# Side-chain replacements in a minibinder for methionine–tRNA ligase

The target, methionine–tRNA ligase, is represented by this sequence: MEKPEITLDDLGLIEEKLEIRIGQIMAAEIIPKSFGLKLTVIFGENESDEKTSFTNLGKFFKPEDFIGLLCPFITNLAPAEIKGVKSEVMIMVAKDKNGKIDLSNYSIGSNLM

The starting minibinder has 65 residues: SLRAFMEALREAAILMLEAMEEARRQRREGEEDPDAYLEVVVPVLDENGEVVKYIVVIPPKYYNN

The predicted pose of the binder on its target:
Amino acid sequence: MEKPEITLDDLGLIEEKLEIRIGQIMAAEIIPKSFGLKLTVIFGENESDEKTSFTNLGKFFKPEDFIGLLCPFITNLAPAEIKGVKSEVMIMVAKDKNGKIDLSNYSIGSNLM
Amino acid sequence: SLRAFMEALREAAILMLEAMEEARRQRREGEEDPDAYLEVVVPVLDENGEVVKYIVVIPPKYYNN
Repeated sequence: MEKPEITLDDLGLIEEKLEIRIGQIMAAEIIPKSFGLKLTVIFGENESDEKTSFTNLGKFFKPEDFIGLLCPFITNLAPAEIKGVKSEVMIMVAKDKNGKIDLSNYSIGSNLM
Repeated sequence: SLRAFMEALREAAILMLEAMEEARRQRREGEEDPDAYLEVVVPVLDENGEVVKYIVVIPPKYYNN
């Protein structure tokens, strides 16, 4: 069952509304003069379902570090434009104790919540 | 475990949204640090309470920069 979109003002009820899915990163681009990266992400095998994401994870990781990775994303935030990028989903990254990206064995598009 | 991973993801998302709201409050009240960035880190624990990994989110501070 798909959860409704939420806004940043919904903090008090977010637990029941939150949607997190595993997406695969197909592209990552540096946003000039910033820590920002533009990510292109899919949540299924159909490329027409691509979503765009903004992240400041460029502070710690290069764009090439993301290509092909399966990561959790918040998928039910209202879209916003950030530094010229339409952000439709927001990445959350798992890191091991050494600071390296730590991937889980999840199927693409899995709903985690 | 998968349950612990999902709980950490939920907590990180909530903390991220709270941090973004606090940043908006600081800007409204003239207390903003323009050089600061938002970072949320939540440990994922095993059944013994030991950290196995960290969830990290570094969101934008404002949507209309």

The binder's helix lies across a largely nonpolar target surface that includes L18, I20, P72, I74 and M92. Its second strand forms backbone hydrogen bonds with target N56, V93 and K95, and the following loop reaches target A80 and I82. All structures and outcomes here come from computation, not from experiment.

Each step alters the best design so far, called the parent, and is compared with it. Residues belong to the binder unless identified as the target's.

## R24G and I55R

In which direction do R24G and I55R push binding?

Sharply downward, by prediction. In the parent, helix residue R24 grazes target L8 and D9, while I55 in the second strand rests against target A94. The variant cannot be placed reliably on the target. Glycine may loosen the helix, or arginine may fit poorly at a nonpolar contact. The starting design remains the parent.

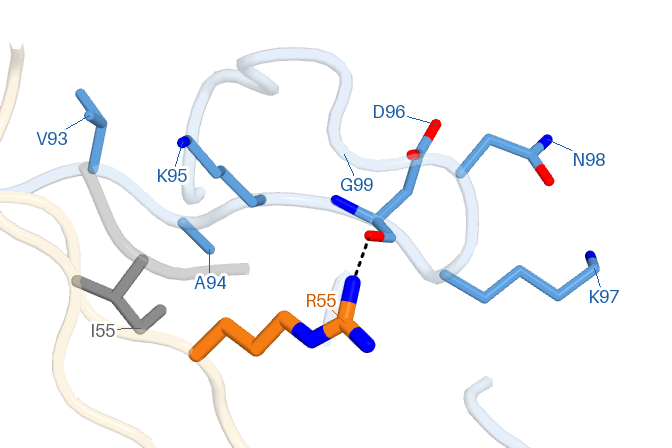
I55R is shown with the old side chain in gray, the new one in orange and target residues V93 through G99 in blue. Only one of the repeated predictions is pictured each time, with dashes for its possible hydrogen bonds; the description keeps to bonds found in a majority of the models.

## E18F, Y54F and I55L

If you try E18F, Y54F and I55L, what outcome do you anticipate?

A steep decline in predicted binding, so none is kept. In the parent, helix residue E18 touches target L11, the backbone of Y54 bonds to that of target K95, and I55 meets target A94. No dependable bound structure emerges afterward, leaving the responsible replacement unclear.

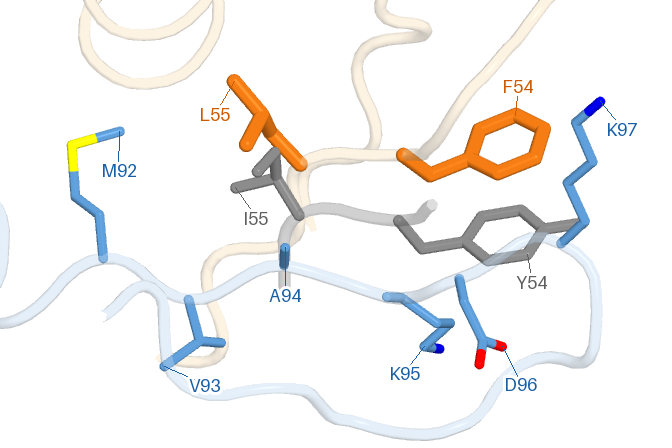
Y54F and I55L are shown beside target residues M92 through K97.

## L2V, I55V and I58Y

How do L2V, I55V and I58Y change the interaction with the target?

They are predicted to weaken it, and the parent stands. Helix position 2 has no lasting contact before or after, and the shorter V55 only skims target A94. Y58 still meets target L57 and F60 and adds a hydrogen bond to target K95, but loses the backbone bond to target N56. Neighbouring P59 also leaves target M90, suggesting that the bulky ring may shift the strand.

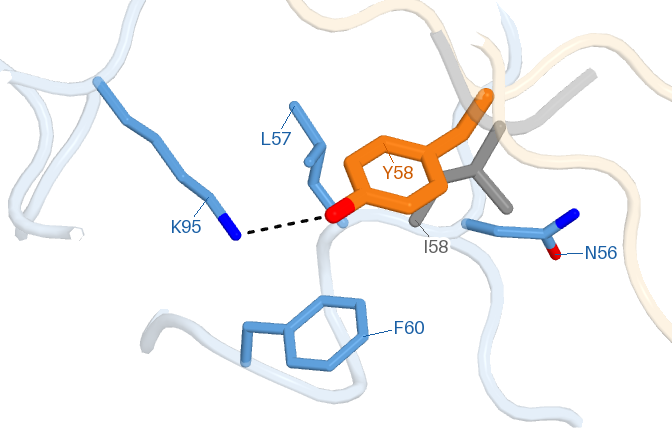
I58Y is shown with target N56, L57, F60 and K95.

## A12Y and V57Y

What do A12Y and V57Y do to recognition of the target?

Predicted recognition suffers badly, and both are dropped. In the parent, A12 on the helix and V57 on the second strand both adjoin target M92, the alanine only lightly. Two tyrosines may overcrowd this space, though the variant yields no trustworthy complex to confirm it.

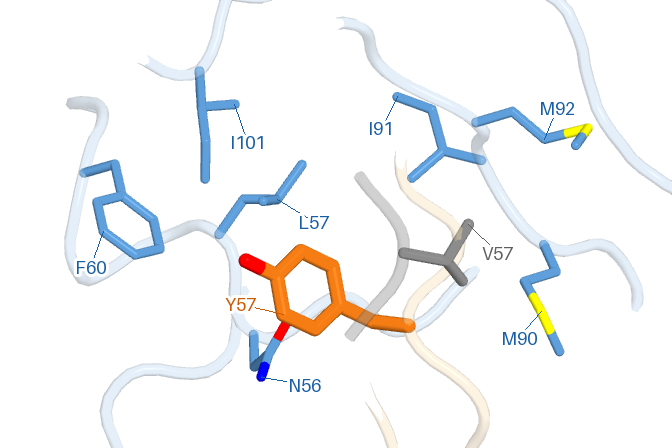
V57Y is shown among target residues including L57, M90 and M92.

## L17N, R24K and K53A

Is the combination of L17N, R24K and K53A affinity-enhancing, affinity-reducing or affinity-neutral?

Strongly affinity-reducing, as modelled, so the parent stays. Its helix residue L17 nestles among target L8, L11 and I14, R24 brushes target L8 and D9, and strand residue K53 forms a salt bridge with target D102. The variant has no convincing placement. Putting a polar amide in a greasy patch and removing a charge pair are both plausible costs.

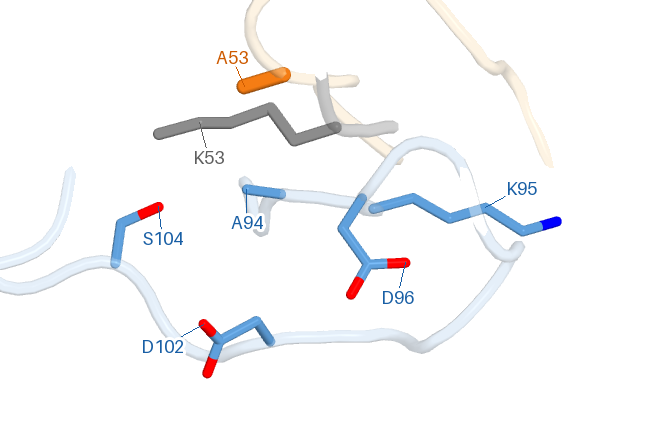
K53A is shown near target residues including K95, D96 and D102.

## L17Q and I55T

Would L17Q and I55T make this binder worse or better?

Much worse, the prediction says, and neither carries forward. Both put polar groups at nonpolar contacts: position 17 with target L8, L11 and I14, and position 55 with target A94. Lost hydrophobic packing is a reasonable guess, but the variant's bound arrangement is too uncertain to inspect.

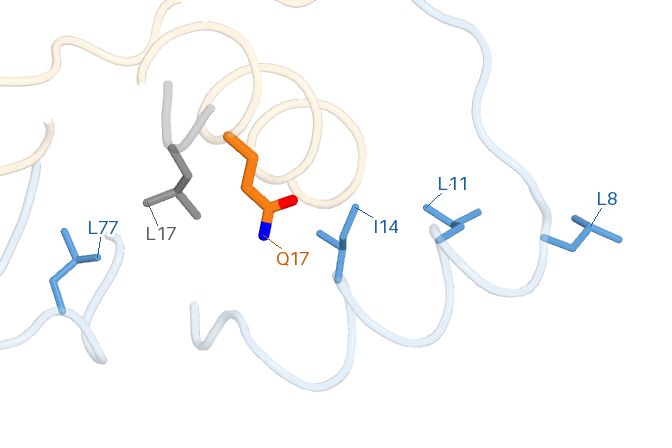
L17Q is shown with target L8, L11, I14 and L77.

## Y54F

Which way does Y54F alone push binding?

Nowhere much: predicted binding stays put, and Y54 is retained. Phenylalanine preserves the strand's backbone bond to target K95 and lies against target K95 and K97. Elsewhere, Y63 gains a hydrogen bond to target S87 while the helix sheds some packing. The hydroxyl at position 54 seems dispensable, which points toward E18F or I55L in the earlier combination.

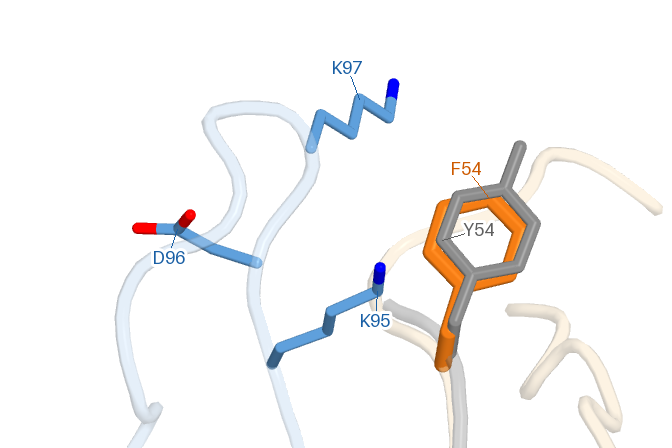
Y54F is shown beside target K95, D96 and K97.

## V41E, V56L and V57I

What would you expect from V41E, V56L and V57I?

An improvement in predicted binding, making this the new parent. In the first strand, V41 has no regular partner, whereas E41 forms a salt bridge with target K95. In the second, L56 keeps the backbone bond to target V93 and extends its packing from target K95 to V93 and I101. I57 meets target M92, as valine does.

Charge pairing and fuller packing may outweigh the helix's lost contacts with target L18, L112 and M113, but no single replacement can take the credit.

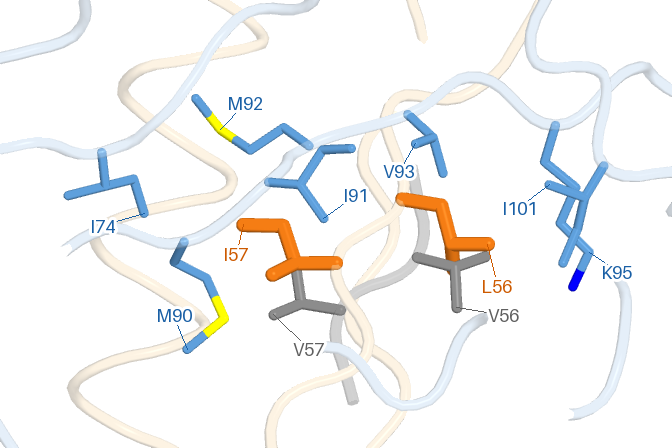
V56L and V57I are shown with target residues including M92, V93, K95 and I101.

## E31D

How does E31D alter the interaction?

It is predicted to change very little, so the parent keeps E31. Neither side chain at this loop position makes sustained contact with the target, and both carry the same charge.

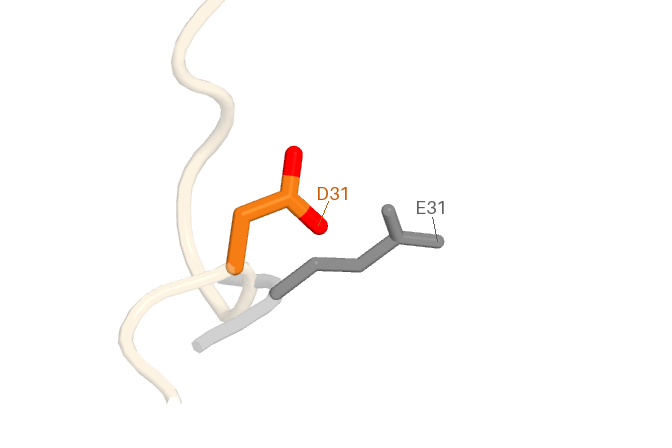
E31D is shown with no target residue close enough to draw.

## R10I, D35L and I55Y

How well does the binder recognise the target after R10I, D35L and I55Y?

Far less well, by prediction, and all are discarded. The parent's contacts here are faint: helix residue R10 with target L18 and I20, loop residue D35 with target S34 and F35, and I55 with target M92 and V93. They do not explain so large a loss, and the variant gives no reliable complex.

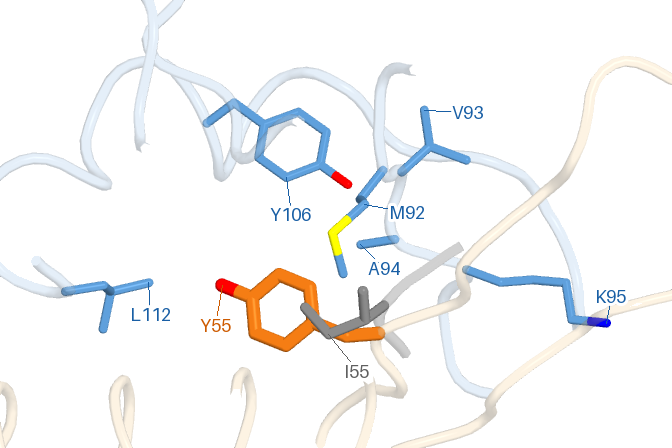
I55Y is shown with target M92 through K95, Y106 and L112.

## P59A

Does P59A enhance affinity, reduce it or leave it alone?

It enhances computed affinity and joins the parent. Proline and alanine both touch target M90 from the second strand. Elsewhere, M20 gains contact with target M90, while L9, M16 and Y37 lose contact with target I20, I74 and N56, respectively. The gain belongs to this replacement, although the contacts do not clearly explain it. Removing proline's ring may let the strand settle more comfortably.

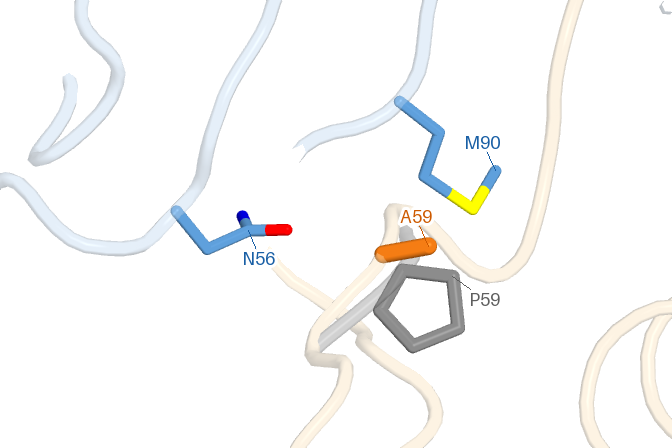
P59A is shown with target N56 and M90.

## A36I and L56F

Would A36I and L56F leave the binder worse at binding or better?

Better, as modelled, and both pass into the parent. F56 keeps leucine's backbone bond to target V93 and its contacts with target V93 and I101, and also lies against target K95. Loop position 36 has no persistent contact in either form. Nearby, however, P34 gains packing with target S34 and F54 and a backbone hydrogen bond to target N56, while D35 loses a salt bridge with target K83. The benefit could come from the broad aromatic ring, a repositioned loop or both.

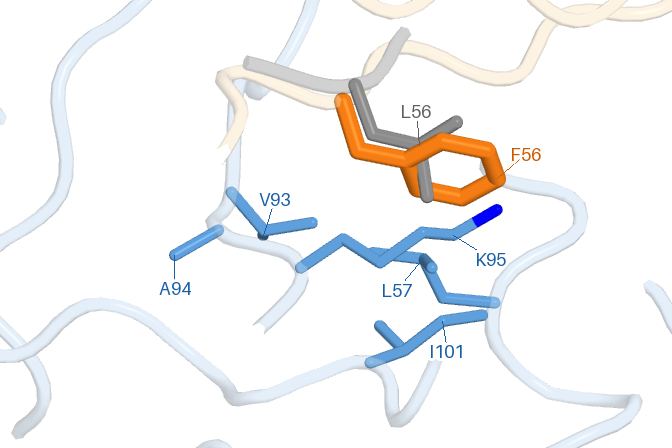
L56F is shown with target L57, V93, A94, K95 and I101.

## F5A, E32I and K53W

In which direction do F5A, E32I and K53W move binding?

Far downward in the prediction, so the parent is unchanged. Helix residue F5 covers target Y106 and L112, whereas alanine scarcely reaches the latter. Loop residue E32 touches target I82, but isoleucine does not, and P34 loses its packing with target S34, F54 and I82. W53 trades lysine's light contact with target A94 and K95 for closer packing against target A94 and I108, apparently too little to compensate.

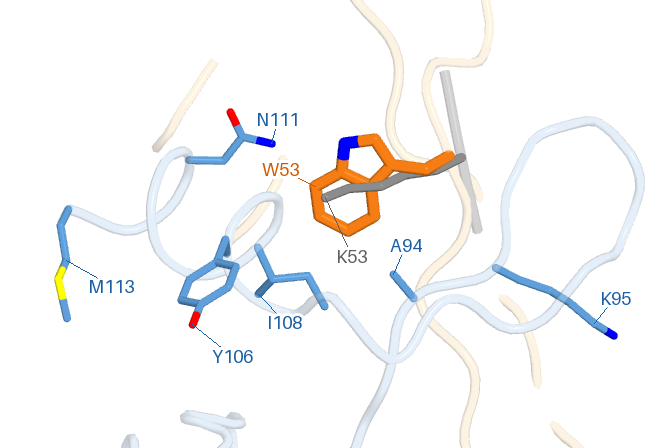
K53W is shown among target residues including A94, K95 and I108.

## L9F and E31T

What outcome do you anticipate from L9F and E31T?

A decline in predicted binding, and neither is adopted. Helix residue L9 fits against target I20, P72 and M92. Phenylalanine keeps the latter two but exchanges target I20 for L112. Position 31 stays away from the interface, so a poorly fitting ring is the likelier cause, though an effect on the loop remains possible.

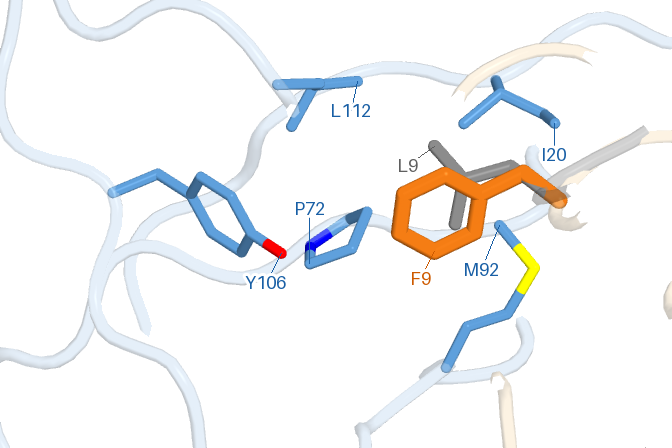
L9F is shown with target I20, P72, M92, Y106 and L112.

## P34Y

How does P34Y change the interaction with the target?

It weakens the modelled interaction, so proline stays. Tyrosine retains the loop's backbone bond to target N56 and its contacts with target I82 and K83, but loses target S34 and F54. F5 and M16 also part from target L112 and M90, respectively. The compact, rigid proline probably shapes the loop to suit this surface.

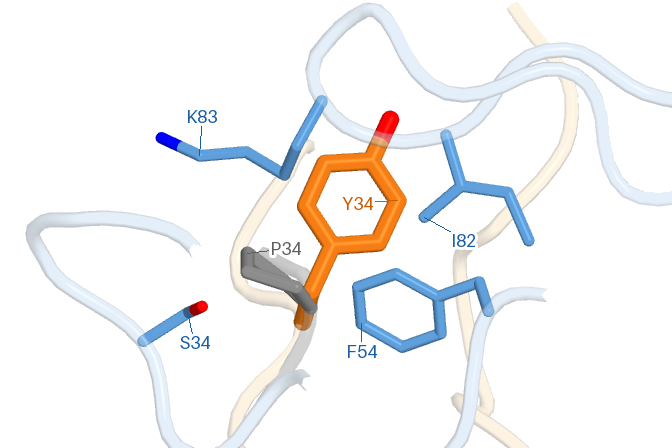
P34Y is shown with target S34, F54, I82 and K83.

## K53Y, F56Q and Y63H

What effect do K53Y, F56Q and Y63H have on recognition?

Recognition is predicted to suffer greatly, and the parent is retained. Its K53 only brushes target A94 and K95, but F56 lies against target V93, K95 and I101, and loop residue Y63 against target A80, I82 and S87. Smaller, more polar replacements for those rings may undermine both patches, though no credible bound structure is available to check.

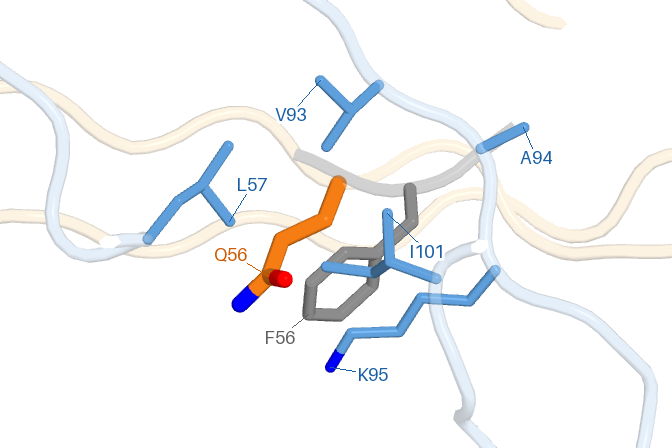
F56Q is shown with target L57, V93, A94, K95 and I101.

## I55V and I58T

How would you categorise the effect of I55V and I58T on affinity?

The pair is predicted to reduce affinity and is set aside. Position 55 makes only glancing contact either way. I58 sits against target N56 and L57, whereas threonine merely skims that region. The smaller, polar side chain probably fills the space less well, although I55V may contribute.

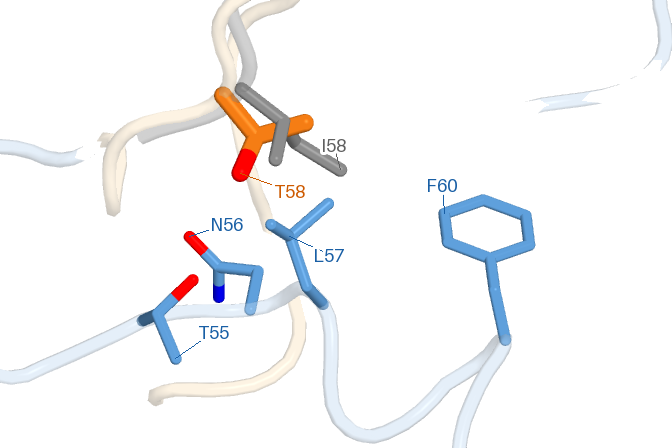
I58T is shown with target T55, N56, L57 and F60.

## L9F and F56A

Would L9F and F56A make binding worse or better?

Worse, by prediction, so neither is kept. F9 again loses target I20, this time reaching target Y106 and L112. A56 preserves the backbone bond to target V93 and contact with target K95, but gives up packing against target V93 and I101. E39 gains a salt bridge to target K95 and I58 reaches target I101, while F5, M16 and P34 lose contacts. A poorer fit at either replaced position could explain the decline.

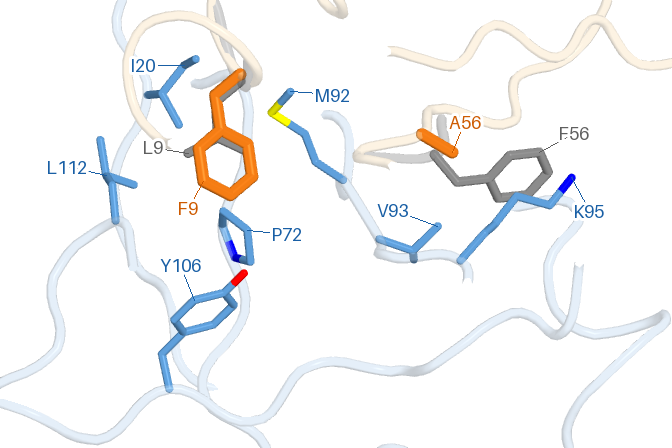
F56A and L9F are shown with target residues including I20, P72, M92, V93 and K95.

## The design with A36I, V41E, V56F, V57I and P59A

The best design overall is predicted to bind far better than the starting one, and its interface is modelled with confidence.

Its sequence is: SLRAFMEALREAAILMLEAMEEARRQRREGEEDPDIYLEVEVPVLDENGEVVKYIFIIAPKYYNN

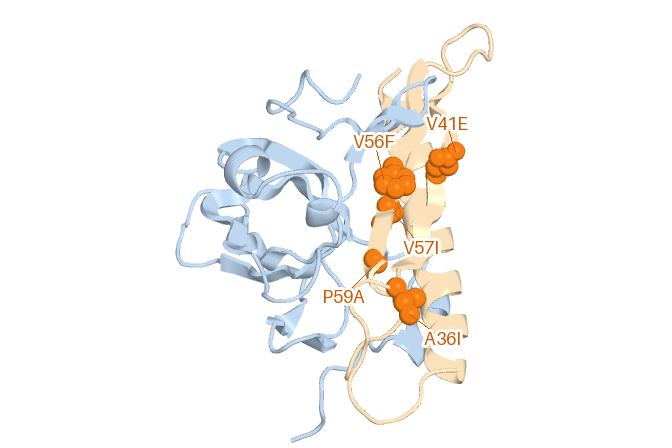
The whole final complex is shown with the target in pale blue, the binder in pale orange and side chains that differ from the start as orange spheres.

## What this target wants from a binder

The predictions favor a strand whose backbone pairs with target K95 and V93 through positions 54 and 56. Its preferred side chains are nonpolar: a large one at 56 for target V93 and I101, isoleucines at 57 and 58 for target M92 and L57, and alanine over proline at 59 beside target M90. Position 54 accepts tyrosine or phenylalanine, and glutamate at 41 offers a charge partner for target K95.

Around that strand, the favored design places F5 against target Y106 and L112, L9 against target I20, P72 and M92, P34 against target S34 and F54, and Y63 against target A80 and I82.

The predictions discourage tyrosine at 34 or 58, phenylalanine at 9, paired tyrosines at 12 and 57, alanine at 5 or 56, and polar residues at 17, 56 or 58. Every step that replaces I55 also fares worse, despite its modest contacts. Of these preferences, only those at 34, 54 and 59 rest on single replacements, so the others are more tentative.